# Mutating a minibinder against a Carnobacteriaceae Crp-type regulator

The target is an HTH Crp transcription regulator from Carnobacteriaceae.

Target sequence: MSKSIQLFDGMTDEQVQTILSKLPSRKYKKNHMLIFEDDPIEKIYIIKSGMLKVYRMYEGKELILGFVKKHEVLGEIELFSDGNALSSVEVIEDGEIYYLSQADFTTLLYENKALLKNIFRIYNQRFKALNRQIQNLTFHSVHTRVCRTLLDFIENSETSTDLIIQHTNQSTIASIIGATRESVSKTFKDLQDEKIIALESKKIRILNLSKLEAYANI

Starting binder: MSAYSKELFRIAEALDGDEDVALMIVSVFEIIEEILKKFKQFRKTIKDPELRELLRELIEELEEEIKKQLEKFIKAFEKKLRRKRRRR

Folding the sequences together gives this model.
């Protein structure tokens, strides 16, 4: 979990606060569409709080590519090309987002070459996640893919010891792993029957992390 | 990138019984290729010689990592395809 804004890694807290104090920000509610696929991107978005999902529509189906949360950024690569968004971005947890204009970003880049290395570090992490998604789709059963996805949610939480997953449901997991909601539901029932997970109102609780890990590695 | 197009086509053909998974895999690879294209376009807009060279190095490193991952994936996929054909 990043403890500081990834784009500004290596800057002092004072430097970062000086930059952020000059940026406009907006609060957003759950279900707000921040970016529509193919729309022009004219700003970099820096997440102050909340959570967003990044996805594409393909033949009427939602393909979730990942999630973006506090201290992460969006739009930084599209800004300097012909600007078409690669994906849609929807707010899934209320939050606040800073806006960084192209002009401001360009000024920061010339003043601090570390910004460029930070962008590539961010994209290396994103490629690893995409590569993992390809491998899951190609080589693992729906059952294994569900288990691996549940572990990914735990790993990316603010604390890994919570063993509680929020901001997801069975339809969302189906969209991540390329499966029907029905097959995901069957896996959830199996995991519940084995006392590996428990479903609560808006949460998934991991009851047996060791067994979940074992299923994810098979 | 055209280097990945042939491999993607082979993967799509081999997954004829699971169209949704094949389409997702192709979509993810298309996103990877588009990101690389955008980094190269970004480099063209940078006039500072030192930043342009740094971008060149970073793009090259990213491309090499992607190439290695794709080669590993293709080899693993071809092994899986041989086992599927034997079971028929």
């Amino acid at each position: 979990m990043s403890k500081s804004i990834q784009l500004f890694d290596g800057m002092t807290d004072e430097q970062v606060q000086t930059i952020l104090s000059k940026l406009p920000s907006r609060k957003y509610k759950k279900n707000h569409m921040l970016i529509f696929e193919d729309d022009p991107i004219e700003k970099i978005y820096i997440i102050k709080s909340g959570m967003l999902k990044v996805y594409r529509m393909y033949e009427g189906k939602e393909l979730i590519l990942g999630f973006v949360k506090k201290h992460e950024v969006l739009g930084e690569i599209e800004l300097f090309s012909d600007g078409n968004a690669l994906s849609s971005v929807e707010v899934i947890e209320d939050g606040e987002i800073y806006y960084l204009s192209q002009a401001d970003f360009t000024t920061l880049l010339y003043e601090n070459k570390a910004l460029l290395k930070n962008i590539f570090r961010i994209y290396n992490q994103r490629f690893k996640a995409l590569n993992r998604q390809i491998q899951n789709l190609t080589f693992h059963s729906v059952h294994t893919r569900v288990c691996r996805t549940l572990l990914d949610f735990i790993e990316n939480s603010e604390t890994s010891t919570d063993l509680i997953i929020q901001h997801t449901n069975q339809s969302t997991i189906a969209s991540i792993i390329g499966a029907t909601r029905e097959s995901v539901s069957k896996t959830f029932k199996d995991l519940q029957d084995e006392k590996i997970i428990a479903l609560e109102s808006k949460k998934i609780r991991i009851l047996n992390l060791s067994k979940l890990e074992a299923y994810a590695n098979i | 990138m055209s280097a990945y197009s042939k491999e993607l086509f082979r993967i799509a053909e081999a997954l004829d019984g699971d169209e949704d998974v094949a389409l997702m895999i192709v979509s993810v690879f298309e996103i990877i290729e588009e990101i690389l294209k955008k980094f190269k376009q970004f480099r063209k807009t940078i006039k500072d010689p030192e930043l342009r060279e740094l971008l060149r190095e970073l793009i090259e490193e990213l491309e090499e990592e992607i190439k290695k991952q794709l080669e590993k994936f293709i080899k693993a996929f071809e092994k899986k395809l041989r086992r599927k054909r034997r079971r028929r």

Every structure and binding outcome here is a computational prediction, and none has been measured.

## Mutant 1

Can I order a binder with phenylalanine in place of Leu23, leucine in place of Phe39, lysine in place of Glu50 and alanine in place of Gln69 without losing binding?

No, predicted binding drops sharply. No reliable complex emerges, so only the old contacts offer clues. Phe39 nestles among the target's Ile77, Ile119, Phe120 and Tyr123, which leucine may cover less well. Glu50 pairs with target Lys113, which a lysine could repel.

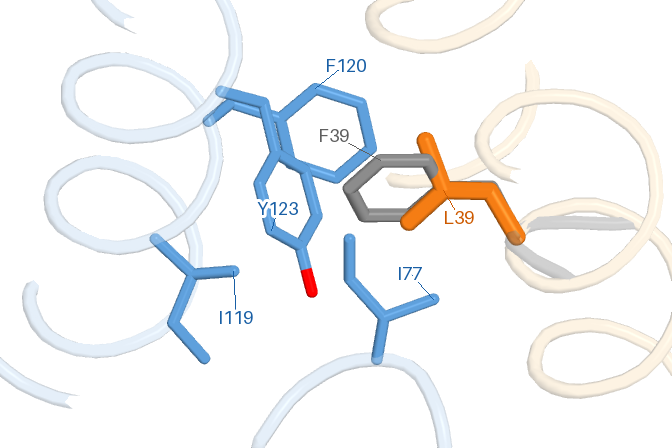
Leucine in place of Phe39 beside target Ile77, Ile119, Phe120 and Tyr123, with the old side chain gray, the new one orange and target residues blue. The close-ups each come from a single predicted structure, whose polar contacts are dashed; the text follows the consensus of the predictions, so the two can differ.

## Mutant 2

What happens to binding with tyrosine in place of Leu55?

It is predicted to fall steeply, with no convincing bound arrangement. Leu55 rests against the target's Leu116 and Phe120, and a large, rigid ring probably cannot fit there.

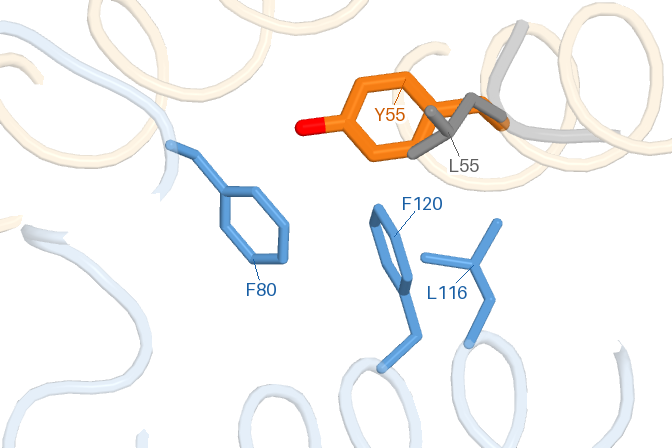
Tyrosine in place of Leu55, with target Phe80, Leu116 and Phe120.

## Mutant 3

Are aspartate in place of Glu34, threonine in place of Ile46, valine in place of Leu62 and leucine in place of Gln69 tolerated together?

No, much of the predicted affinity is lost. Val62 still reaches target Phe127 but lets go of Phe120. Leu69 cannot hydrogen bond to target Asn131 and leans on Ile134 and Gln135 instead. Thinner coverage of the aromatic rings may matter, though no mutation is isolated.

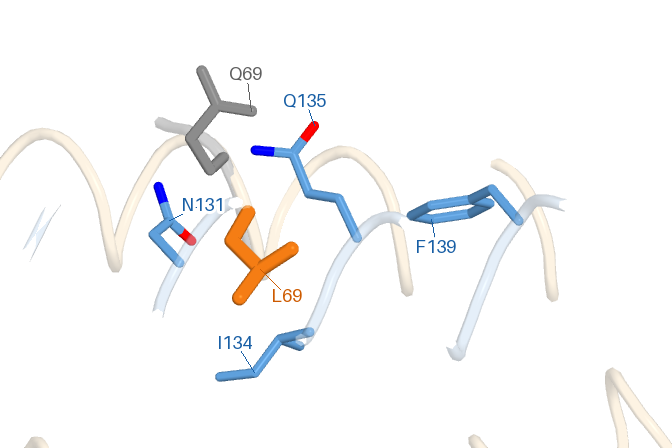
Leucine in place of Gln69 near target Asn131, Ile134 and Gln135, with the old binder overlaid on the new pose.

## Mutant 4

Can I safely order valine in place of Ile25, arginine in place of Gln41, phenylalanine in place of Leu55 and phenylalanine in place of Ile66?

No, binding is expected to drop. Val25 no longer reaches target Thr138, Arg41 only grazes target Ser81, and Phe66 gives up target Phe127. Phe55 keeps leucine's partners, so its extra bulk brings no new ones.

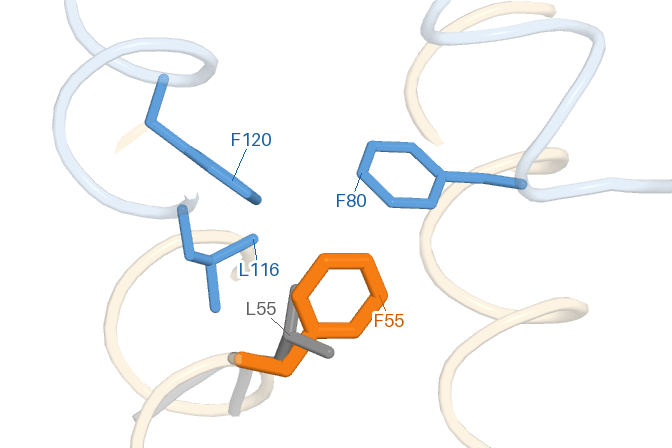
Phenylalanine in place of Leu55, with target Phe80, Leu116 and Phe120.

## Mutant 5

How does binding respond to lysine in place of Phe39, aspartate in place of Phe42, aspartate in place of Gln69 and tyrosine in place of Phe77?

It falls heavily in the prediction, which finds no dependable pose. The binder's Phe39 and Phe42 cover an oily target patch including Ile77, Phe80, Leu116 and Phe120. Burying charges there would mean stripping away their water, a plausible source of the loss.

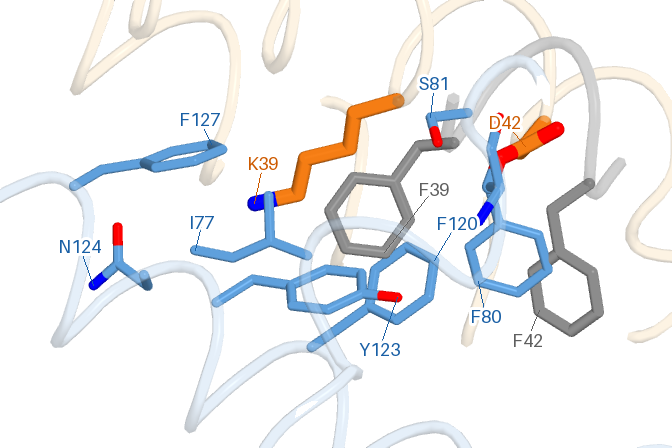
Lysine in place of Phe39 and aspartate in place of Phe42, near target Ile77, Phe80, Phe120 and Tyr123.

## Mutant 6

Are asparagine in place of Leu58 and histidine in place of Ile66 tolerated without loss of affinity?

Yes, and predicted affinity even improves. Asn58 stays against target Phe120 but leaves Leu116, while His66 loses isoleucine's contact with target Phe127. Gln69's hydrogen bond to target Asn131 also disappears. These losses do not explain the gain, but they suggest neither position has to be hydrophobic. Both mutations join the parent sequence, on which the next mutant is built.

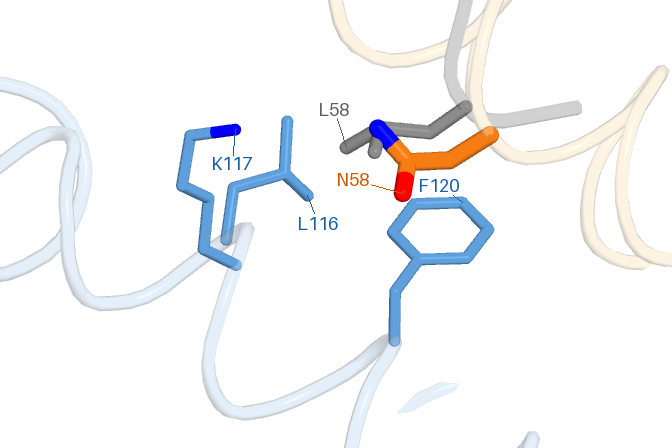
Asparagine in place of Leu58, with target Leu116, Lys117 and Phe120.

## Mutant 7

Can I order valine in place of Ile25, aspartate in place of Lys38, arginine in place of Phe42 and methionine in place of Leu54 without worry?

No, modelled binding drops far below the parent sequence's. Lys38 forms a salt bridge with target Asp82 and a hydrogen bond to the backbone of Asn84. Short, negative Asp38 makes neither, and probably suits this acidic loop poorly. Arg42 finds the backbone of target Phe80, while Val25 and Met54 keep their partners.

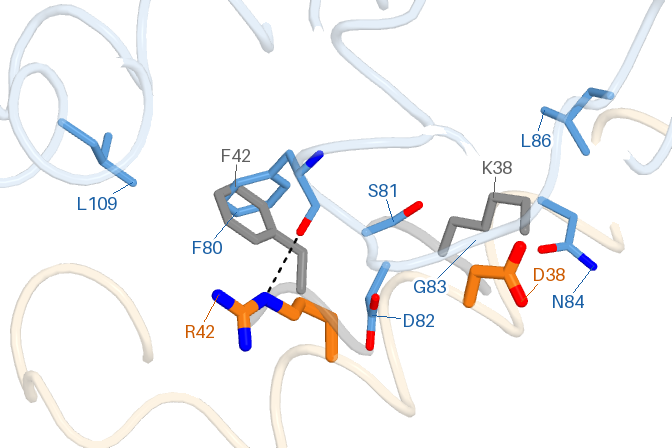
Aspartate in place of Lys38 and arginine in place of Phe42, near target Phe80, Ser81, Asp82 and Asn84.

## Mutant 8

What happens with tyrosine in place of Phe39, glutamate in place of Asp48, tryptophan in place of Asn58 and phenylalanine in place of Leu62?

Predicted binding goes down sharply. Tyr39 loses target Ile77 and Ile119, perhaps because its hydroxyl is unwelcome among them. Phe62 loses target Phe120, and Trp58 gains no partner. Glu48 preserves the salt bridge to target Lys113, but Glu50's breaks. The enlarged side chains may crowd the interface together.

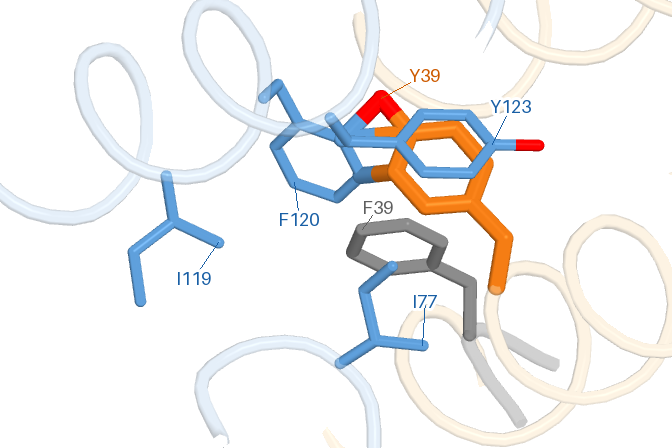
Tyrosine in place of Phe39, with target Ile77, Ile119, Phe120 and Tyr123.

## Mutant 9

Does affinity survive arginine in place of Lys38, methionine in place of Phe42, tyrosine in place of Ile46 and glutamine in place of Leu55?

No, the computed loss is large. Arg38 keeps the positive charge but misses the salt bridge to target Asp82. Flexible Met42 spreads onto target Leu116, Ile119, Phe120 and Tyr123, while the binder's Ile35 and Phe39 shed contacts. The new packing may simply displace a better arrangement.

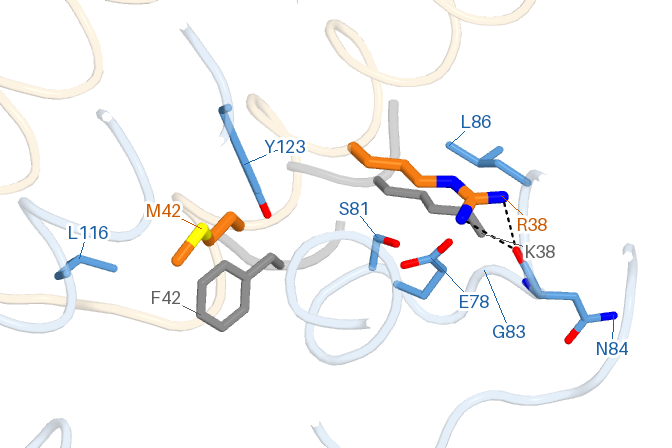
Arginine in place of Lys38 and methionine in place of Phe42, near target Glu78, Asn84, Leu116 and Tyr123.

## Mutant 10

Can I order tyrosine in place of Ile25, alanine in place of Ser27, proline in place of Glu34 and valine in place of Gln41 and keep binding?

No, predicted binding weakens, and the binder shifts on the target. Tyr25 leaves target Leu137, Val41 cannot hydrogen bond to the backbone of target Asp82, and Asp20 loses its salt bridge to target Lys61. Proline may also distort the helix, since it lacks a backbone hydrogen to donate.

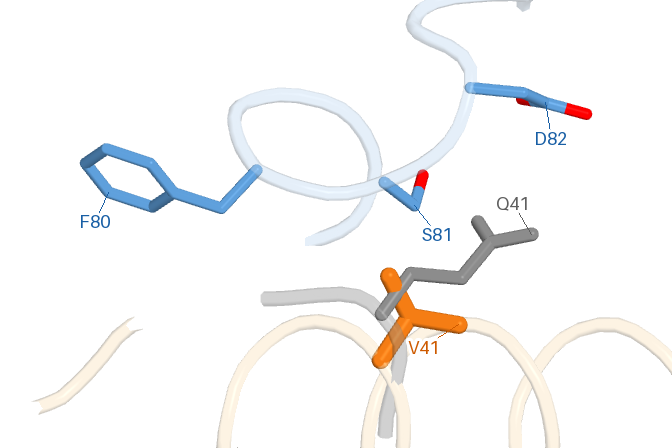
Valine in place of Gln41, with target Phe80, Ser81 and Asp82.

## Mutant 11

What happens to binding with alanine in place of Leu55?

It is predicted to go up. Ala55 still touches target Phe120 but releases Leu116, which the binder's Phe42 now contacts. The small, helix-friendly residue probably leaves its neighbors room to settle. That fits tyrosine's steep loss here, and the poorer mutants containing phenylalanine or glutamine. Ala55 enters the parent sequence.

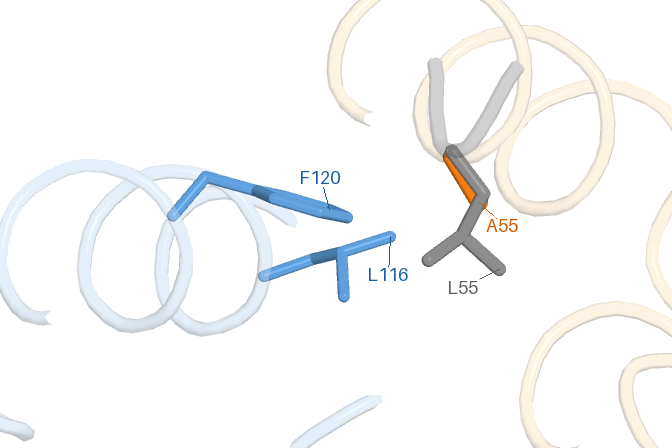
Alanine in place of Leu55, with target Leu116 and Phe120.

## Mutant 12

Are lysine in place of Gln41 and leucine in place of Lys72 tolerated?

Yes, with predicted affinity about unchanged. Lys41 still lies against target Ser81, and the lost hydrogen bond to the backbone of Asp82 seems dispensable. Position 72 has no lasting target contact either way. Neither mutation is kept.

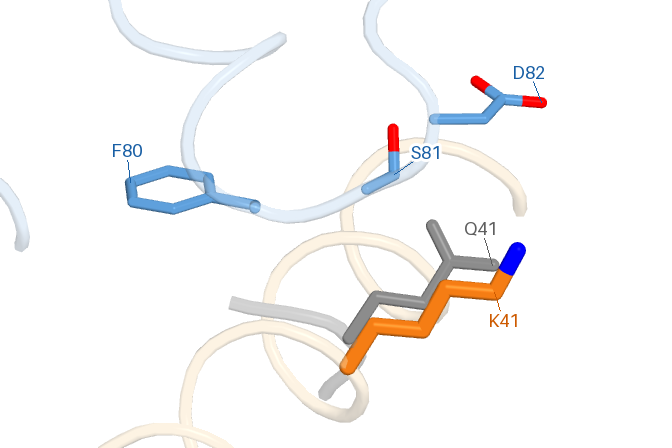
Lysine in place of Gln41, with target Phe80, Ser81 and Asp82.

## Mutant 13

Is it safe to order tyrosine in place of Phe29, phenylalanine in place of Glu34, leucine in place of Phe73 and leucine in place of Ala76?

No, binding is expected to drop steeply. Leu73 holds target Ile134 but loses Thr138 and Phe139, and Tyr29 only brushes Ile134. Uncharged Phe34 forfeits a salt bridge to target Arg56. The damage may be shared between weaker packing and the missing charge pair.

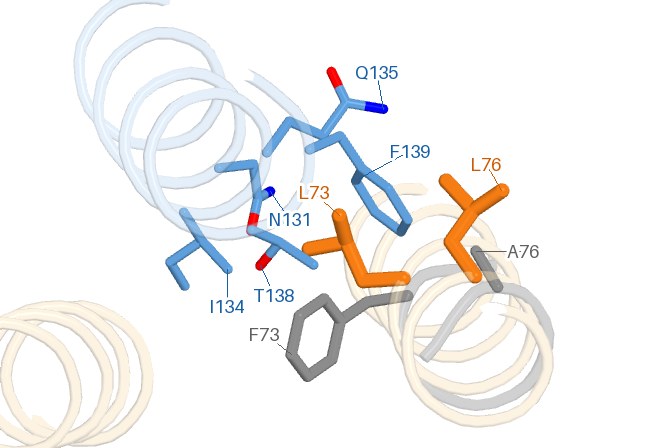
Leucine in place of Phe73 and of Ala76, near target Ile134, Thr138 and Phe139.

## Mutant 14

What does threonine in place of Ile35 do to binding?

Predicted binding stays roughly put. Thr35 loses target Leu86 but keeps Tyr123 and Phe127. Threonine branches like isoleucine, which may preserve enough of the fit despite its hydroxyl. The parent sequence keeps Ile35.

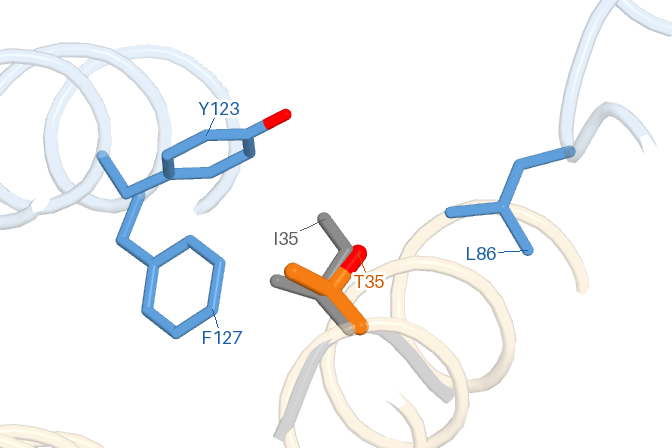
Threonine in place of Ile35, with target Leu86, Tyr123 and Phe127.

## Mutant 15

Are glutamate in place of Ile32, threonine in place of Ile35, lysine in place of Thr45 and leucine in place of Glu65 tolerated together?

Yes, and computed affinity rises. Lys45 forms a salt bridge with target Asp82, taking over from Lys38. Leu65 packs against target Phe127 and Lys128, where glutamate made no steady contact, and its backbone hydrogen bonds to Asn131. Glu32 retains target Phe127 and Leu130, presumably through its nonpolar stem. Thr35 is neutral alone, so the gain probably involves the others. All four enter the parent sequence.

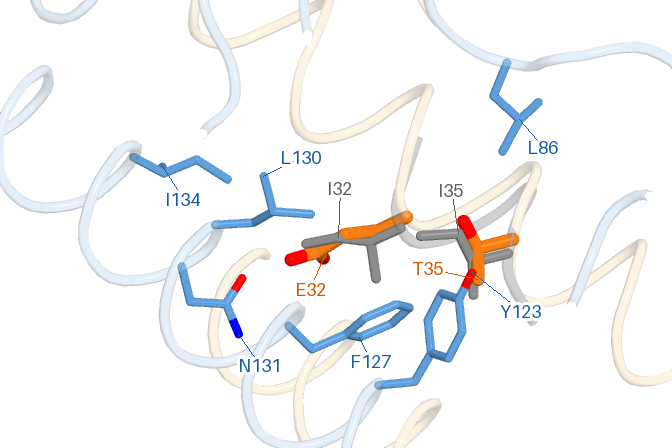
Threonine in place of Ile35 and glutamate in place of Ile32, near target Leu86, Tyr123, Phe127 and Leu130.

## Mutant 16

Can I order tryptophan in place of Val26, methionine in place of Phe42, glutamine in place of Glu61 and lysine in place of Gln69 without losing binding?

No, predicted binding falls sharply. Lys69 trades a hydrogen bond with target Gln135 for one with the backbone of Phe127, and nearby Leu65 loses target Lys128 and Asn131. That rearrangement may be costly. Met42 again reaches target Phe120, while Trp26 and Gln61 find no steady partner.

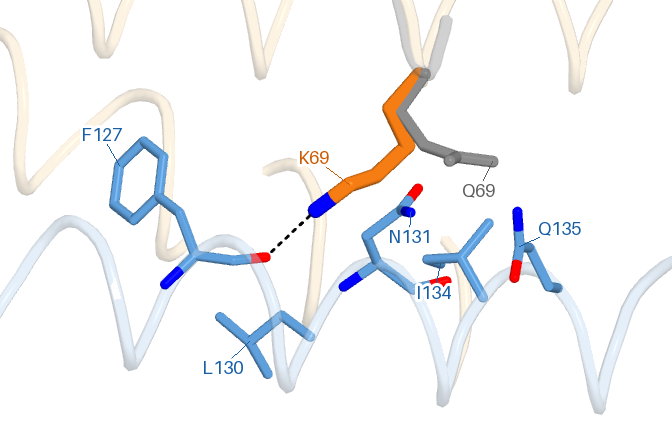
Lysine in place of Gln69, near target Phe127, Asn131, Ile134 and Gln135.

## Mutant 17

What happens with arginine in place of Lys75 and glutamate in place of Lys79?

Binding is predicted to hold about level. Neither position engages the target before or after, which probably explains why even a charge reversal matters little. The parent sequence stays as it is.

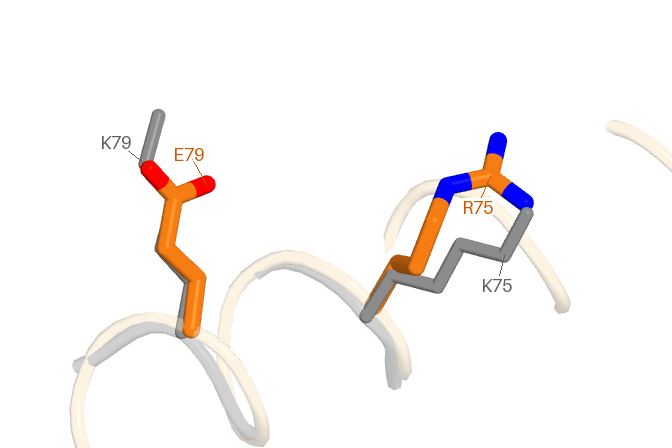
Arginine in place of Lys75 and glutamate in place of Lys79, with no target residue near enough to draw.

## What this target wants

The best design is mutant 15, carrying Glu32, Thr35, Lys45, Ala55, Asn58, Leu65 and His66. Its modelled interface is confident, and it is predicted to bind far better than the starting binder.

Final binder: MSAYSKELFRIAEALDGDEDVALMIVSVFEIEEETLKKFKQFRKKIKDPELRELARENIEELEELHKKQLEKFIKAFEKKLRRKRRRR

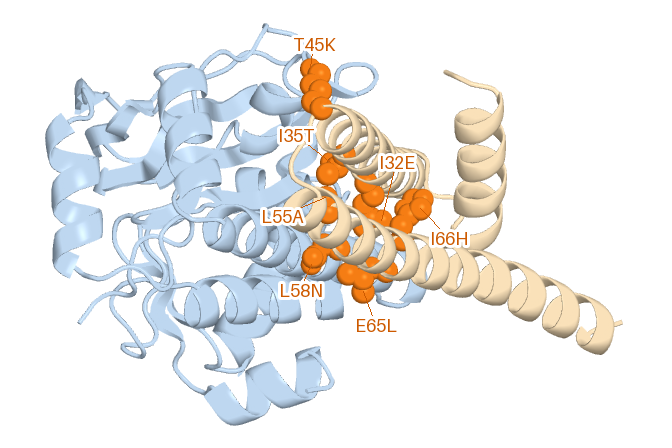
The final complex, with the target pale blue, the binder pale orange and side chains that differ from the start as orange spheres.

The predictions favor two binder helices covering the target's hydrophobic stretch around Leu116, Phe120, Tyr123 and Phe127. That means phenylalanine at binder positions 39 and 42, leucine at 62 and 65, and little bulk at 55. Further along, the binder's Met24, Val28 and Phe29 supply nonpolar cover for target Leu130, Ile134 and Leu137. Positions 32, 35, 58 and 66 can accept polar residues.

Around this core, the predictions favor lysines at 38 and 45 facing the target's Asp82 loop, and glutamine at 69 beside target Asn131 and Gln135. Acidic binder residues meet the target's positive charges: Asp20 pairs with Lys61, Glu30 with Arg56, and Asp48 and Glu50 with Lys113.

The clearest thing to avoid is a large ring at 55. Charges at 39 or 42, an acid at 38, proline at 34 and a smaller residue at 73 also look unfavorable, though each appears only alongside other mutations.